Design review of a minibinder against a Theionarchaea TNase-like protein

A proline in a proline-rich loop was the landmark of the binding site on this target, a TNase-like domain-containing protein from unclassified Theionarchaea. Beside the loop ran a helix with a hydrophobic face and charged borders, and a short strand lay at the edge of the site.

The target sequence: MMRLIVRGIEARRFLKEGETFPEVGIKNNSSVINMEKRNNELCIDFVFNSIYNPSIATIKIDGTLYYQGEDADEILEQWGASRSIPNVHIQNAIIEKGLMEAVILAKELNVVPPIPLPRIKEEEKKKVEEEFYHG

The starting 71-residue minibinder: MKEFYVLILRRMVRRLRKRDEELAREVEEALRMFEKMSDEEFDEWLRSQGMNDEFIEFIREMPEIVRVFGN

A model of the two together, with the target as the first chain:
Amino acid sequence: MMRLIVRGIEARRFLKEGETFPEVGIKNNSSVINMEKRNNELCIDFVFNSIYNPSIATIKIDGTLYYQGEDADEILEQWGASRSIPNVHIQNAIIEKGLMEAVILAKELNVVPPIPLPRIKEEEKKKVEEEFYHG
Amino acid sequence: MKEFYVLILRRMVRRLRKRDEELAREVEEALRMFEKMSDEEFDEWLRSQGMNDEFIEFIREMPEIVRVFGN
């Protein structure tokens, strides 16, 4: 059983008015920065970043994942020993949440999403709306 | 690479519908486009989007990236 709470969001556009979107490189990172057990659940603090190059924007999401499972003690022990997480579902949950929030935030900043989405160009968007987007 | 990316996008759509239905619809349209592309067409499209090889590698490795991005 897992639940995830976003605690902080930092998102900033640096691209100035009148500048075009250049070809950009995007690096997405996730990190578990702390892990402890409280009240029979594992509390996992994480950070997710999307970093653009050139620096047209930055997006940072941090929060806590709460995990309940029979392997909680093993996960905590492994994290303490090697900073690795032997449960792929925990890392996938962090990455999926981070990417989804980053995609939403990129839309708010009007910058290219931090994963490739086929942006329907203005002409393609107009075409879809005309013939039918309600489909 | 296409199959992996499609998997990521399918999972994202399920979550996005609760948050931003317009964005979810955009991703669903992407999925339809990708299903019709060959792997070669997908690679050409992806490069035309201005994404660097580093980002493409992240997408390719996403289910296995925990150790790479850990502190």

Every judgment of binding here came from a prediction, and the structures too were computed rather than measured.

The binder had four helices. Its Y5, W45, L46 and M51 gathered around that proline, target P116, while its second helix covered target L117 and P118. Binder M12, L16 and L23 lay on the hydrophobic face of the target helix, flanked by salt bridges to target E96, E101 and K107. Each mutant carried a substitution in the binder and was compared with the template, meaning the best design up to that point.

According to the prediction, R19→Q made the binder worse at holding the target. In the first helix, R19 had formed a salt bridge with target E101 and leaned on I104, despite the like charge of target K97 nearby. The mutant could not be placed reliably, but losing the salt bridge probably cost more than relief from that repulsion returned. R19 was kept.

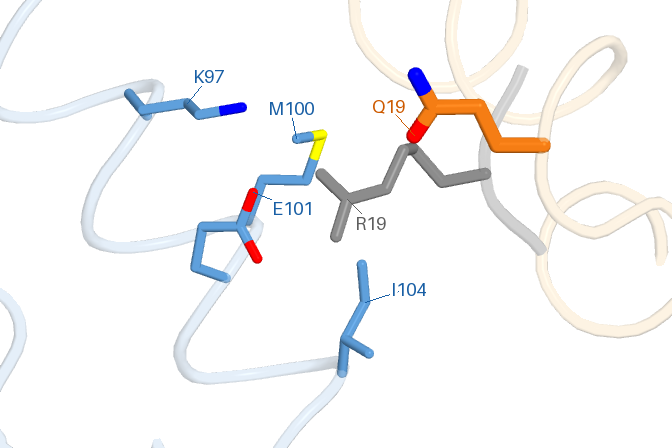
R19→Q laid onto the template's pose, with the old side chain gray, the new one orange, and target K97, M100, E101 and I104 blue. Here and below, any dashes link polar atoms that lie close in one sampled model; some don't hold up in repeat predictions, and the text doesn't count them.

In the modelled complex, Y5→F was an affinity-neutral substitution. The ring on the first helix still rested on target P116, but without its hydroxyl it gave up the hydrogen bond to that proline's backbone. Binder V68 also picked up target H89. The ring seemed to matter more than the hydrogen bond, and the template retained Y5.

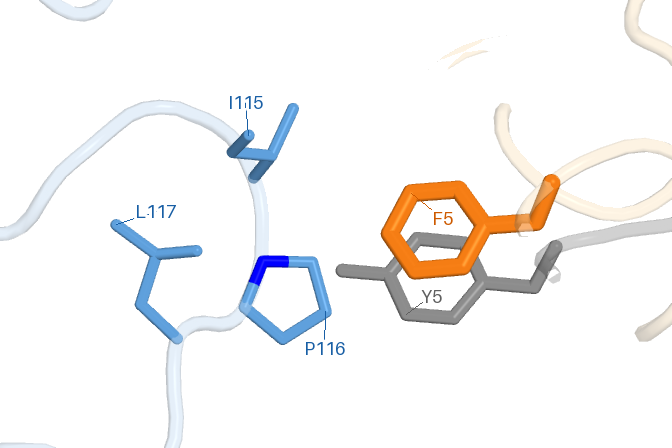
Y5→F beside target I115, P116 and L117.

Benchmarked against the template, A30→Y ranked far lower for predicted binding. The small alanine in the second helix had sat directly against target P118. No dependable pose emerged for the mutant, so the explanation remained an inference: a tyrosine probably could not fit where helix and loop approached so closely. Alanine stayed.

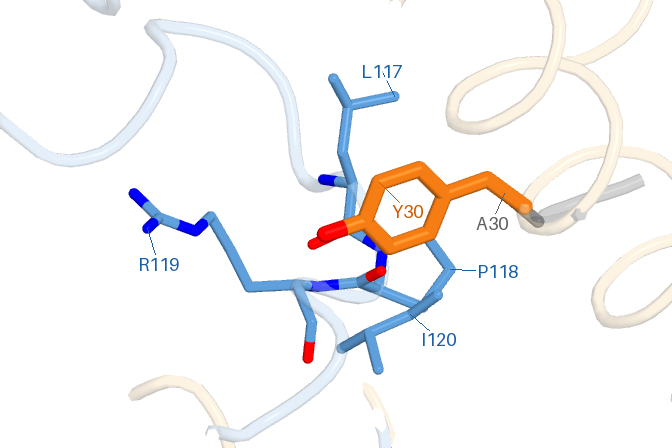
A30→Y laid onto the template's pose, with target L117, P118, R119 and I120.

The prediction had F34→I improving the binder's hold on the target. Both side chains touched target P118 from the second helix, but contacts shifted elsewhere. Binder I8 gained target L99, binder A30 gained L117 and binder I65 gained V88, while binder L16 lost M100. Trading the ring for a smaller aliphatic group may have let the binder settle more favorably. This mutant became the template.

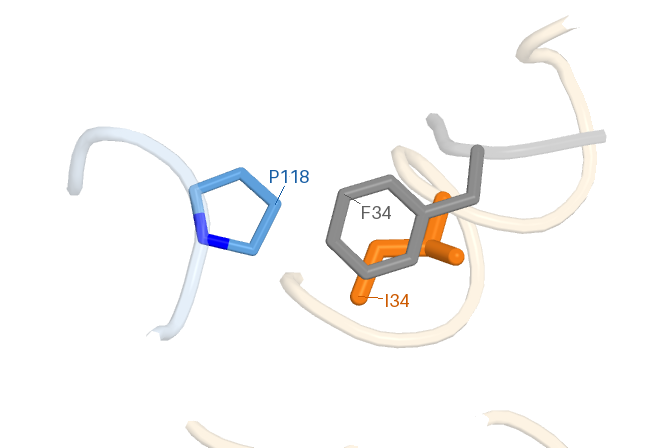
F34→I against target P118.

For the binder in complex with the target, I34→L was computed to be neutral for affinity. Leucine met target P118 as isoleucine had. Binder M33 reached target R119, while binder I8 and L46 slipped off L99 and P116, respectively. The position apparently tolerated either branching pattern, and I34 was carried forward.

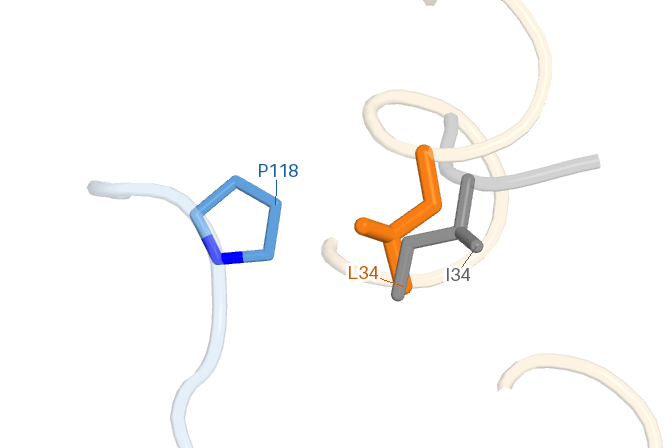
I34→L against target P118.

Set against the template, L46→F ranked far higher for predicted binding. This third-helix position contacted target P116 both before and after. Elsewhere, binder M12 gained contact with target I115, binder L16 returned to M100, and binder N52 formed a hydrogen bond to N29, while binder Y5 and I8 lost I115 and L99, respectively. Aromatic faces pair well with proline rings, which, together with those adjustments, could account for the large gain. The new template carried F34→I + L46→F.

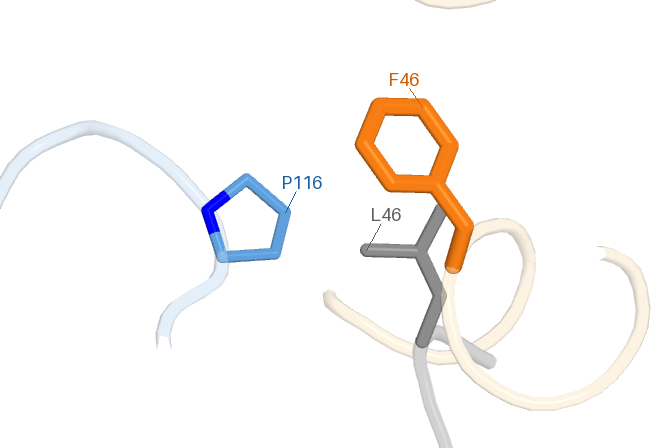
L46→F against target P116.

As predicted for the complex, E29→R left the binder no better or worse at holding the target. The glutamate in the second helix had made no consistent contact, whereas arginine reached target I120. A flexible side chain brushing the far end of the loop presumably added little, and the substitution was not adopted.

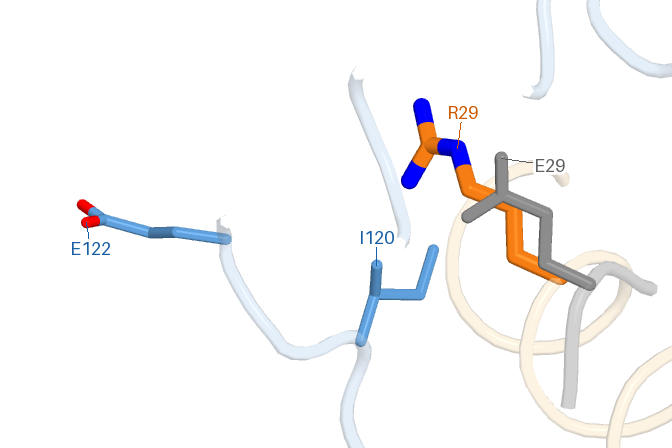
E29→R near target I120 and E122.

In the computed complex, M12→Y was a strongly affinity-reducing substitution. From the first helix, methionine had nestled among target L99, M100, V103 and I115, where helix met loop. The mutant's placement was too uncertain to interpret. A rigid ring with a polar tip probably could not occupy a hydrophobic recess that suited a flexible chain, and M12 remained.

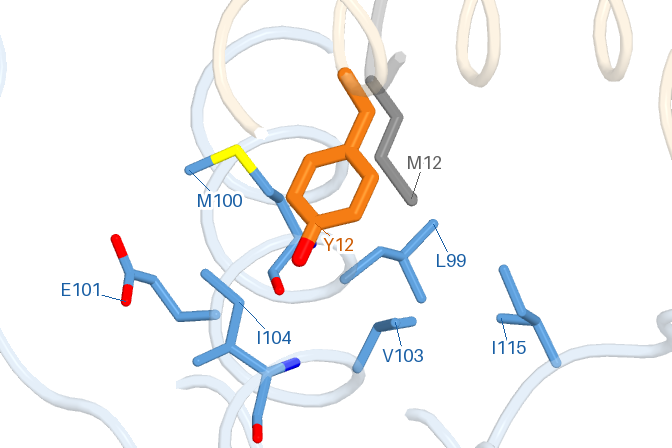
M12→Y laid onto the template's pose, among target L99, M100, E101, V103, I104 and I115.

Compared with the template, I8→Y ranked higher for modelled binding. Isoleucine in the first helix had been touching target E96, and tyrosine lay on the hydrophobic L99 instead, which binder M12 no longer contacted. Binder E54 gained contact with target N29 and a hydrogen bond to the S30 backbone, and binder D20 settled against target K107. Backbone hydrogen bonds from binder G50 and N52 to target I26 were lost. Better coverage of L99 was a plausible cause, though the rearrangement along the strand may have contributed. Y8 joined the template.

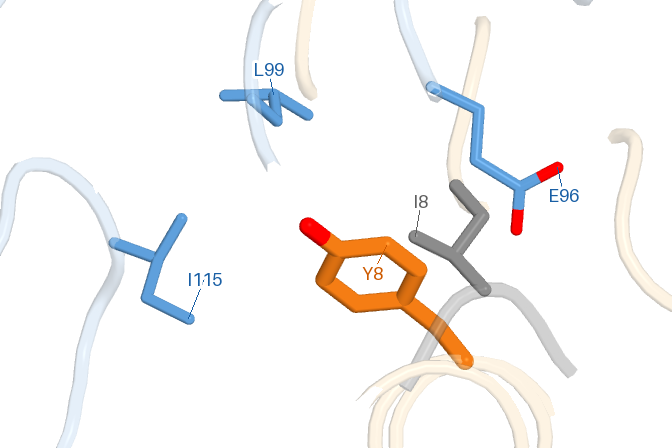
I8→Y with target E96, L99 and I115.

By the prediction, E54→D made little difference to the binder's hold. In the fourth helix, glutamate had touched target N29, S30 and I95 and hydrogen-bonded to both the backbone and side chain of S30. The shorter aspartate only grazed target N28 and N29. Those hydrogen bonds therefore seemed dispensable, perhaps because water could replace them. The template kept E54.

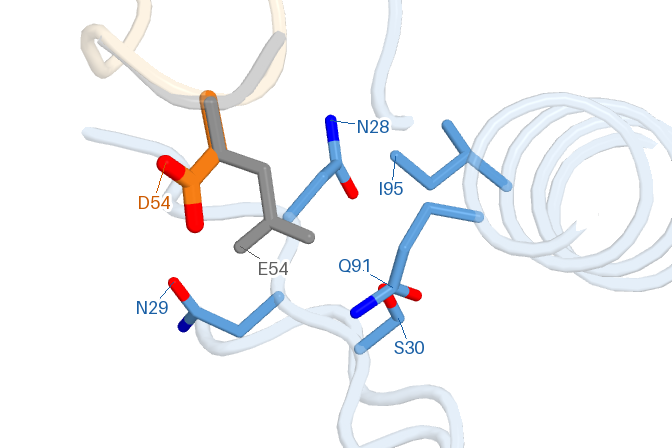
E54→D near target N28, N29, S30, Q91 and I95.

For the bound minibinder, D20→K was predicted to be affinity-neutral. Aspartate in the loop after the first helix had paired with target K107, whereas lysine paired with target E108 and touched I104. Binder E26 replaced binder E22 in a salt bridge to K107, and binder R19 left I104. With both charges available on this rim of the target, the exchange of partners apparently balanced out. D20 stayed.

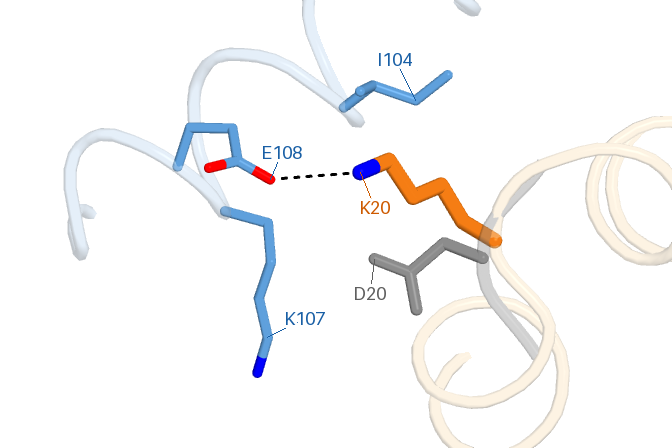
D20→K with target I104, K107 and E108.

Benchmarked against the template, R67→K ranked about equally for computed binding. Neither side chain made lasting contact with the target from this fourth-helix position, and the positive charge was preserved, so there was little reason for a difference. The template was unchanged.

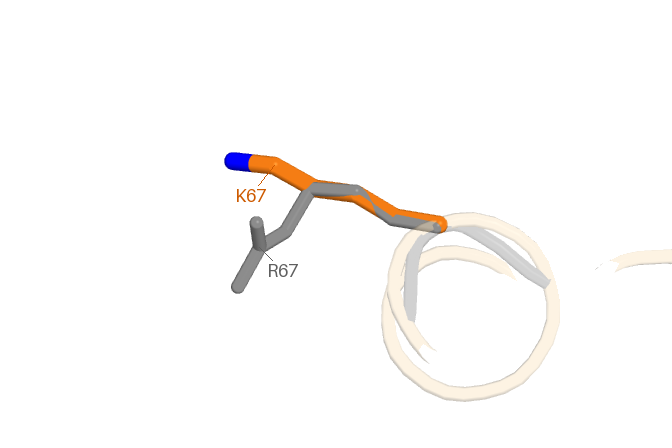
R67→K, with no target residue close enough to be drawn.

According to the prediction, I59→V neither tightened nor loosened the binder's hold. Isoleucine here in the fourth helix had no persistent target partner, and valine found none. The binder seemed to absorb the slightly smaller side chain, and I59 was retained.

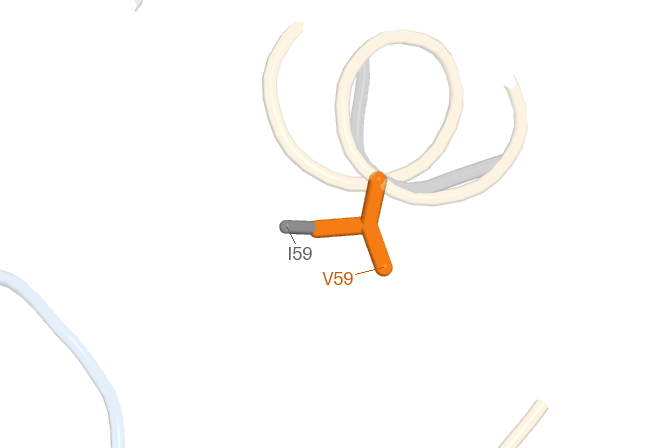
I59→V, with no target residue near enough to show.

Within the modelled complex, F69→E was neutral for affinity. Near the end of the fourth helix, phenylalanine had lain against target M2 and H89. Glutamate lost that packing and sat near the like charge of target E96. Both changes looked unfavorable, so the contacts did not explain the tie. F69 stayed in place.

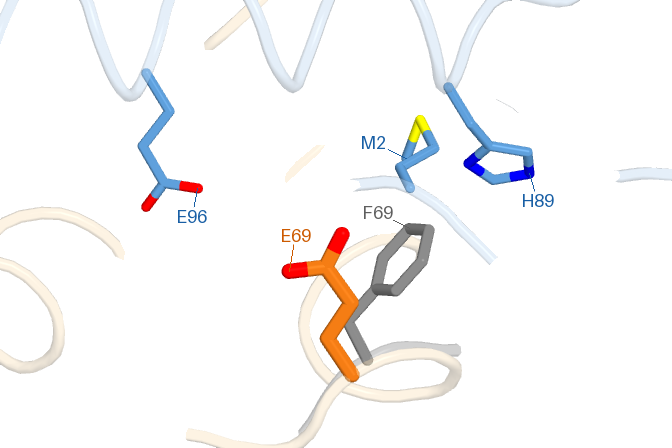
F69→E with target M2, H89 and E96.

Tried against the template that now contained Y8, E29→R again ranked about level for predicted binding. This time glutamate already touched target I120, and arginine did the same, while binder E61 gained target V88. The sign of the charge appeared unimportant at this position, and E29 was kept.

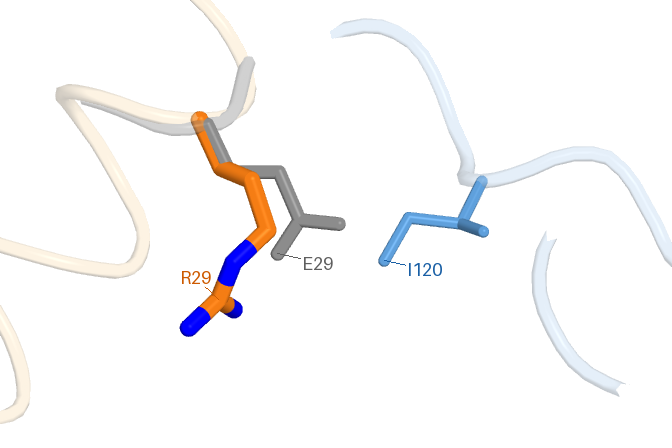
E29→R beside target I120.

The prediction showed I34→V holding the target about as well as the template did. Valine preserved the contact with target P118, although binder L9 lost target L117. Together with the leucine result, this suggested that a modest aliphatic side chain sufficed, whatever its exact shape. I34 remained.

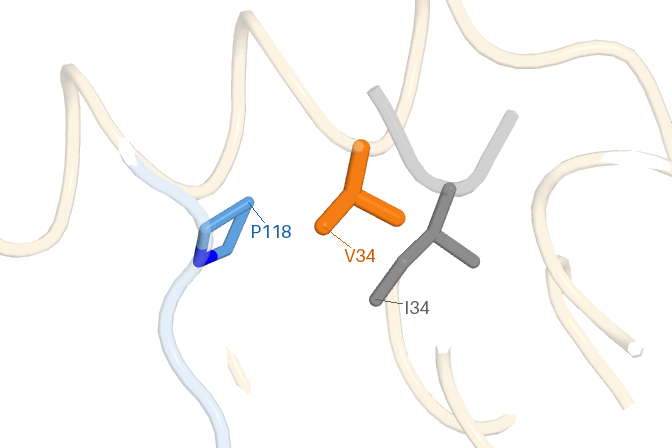
I34→V against target P118.

The best design overall carried I8→Y + F34→I + L46→F. It ranked far above the start for predicted binding, and its interface was modelled with confidence.

Its sequence: MKEFYVLYLRRMVRRLRKRDEELAREVEEALRMIEKMSDEEFDEWFRSQGMNDEFIEFIREMPEIVRVFGN

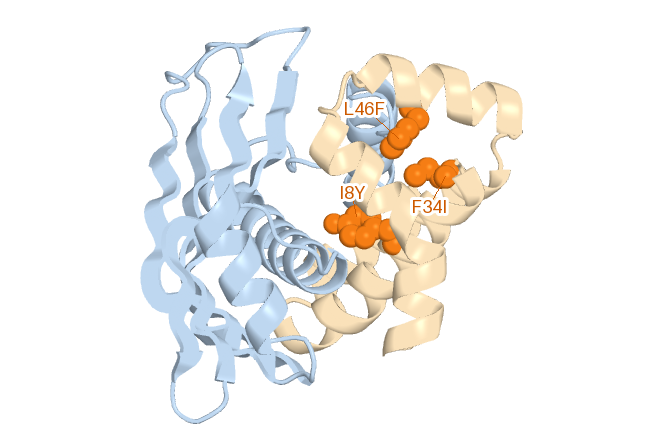
The whole final complex, with the target pale blue, the binder pale orange, and the side chains of I8→Y + F34→I + L46→F as orange spheres.

Taken together, the predictions favored different treatment for the target's P116 and P118. Around P116 they favored aromatic binder residues, with phenylalanine far ahead of leucine at 46, either tyrosine or phenylalanine at 5, and the untested W45 alongside. Against P118 they favored compact ones: alanine at 30, and isoleucine, leucine or valine at 34. On the target helix, they favored tyrosine at binder position 8 over L99, flexible methionine at 12 between helix and loop, and positively charged arginine at 19 facing E101. The substitutions tried at binder positions 20, 29, 54, 59, 67 and 69 made little predicted difference. The choices to avoid, on these predictions, were bulky rings at binder positions 12, 30 and 34, and trading the charge at 19 for a neutral amide.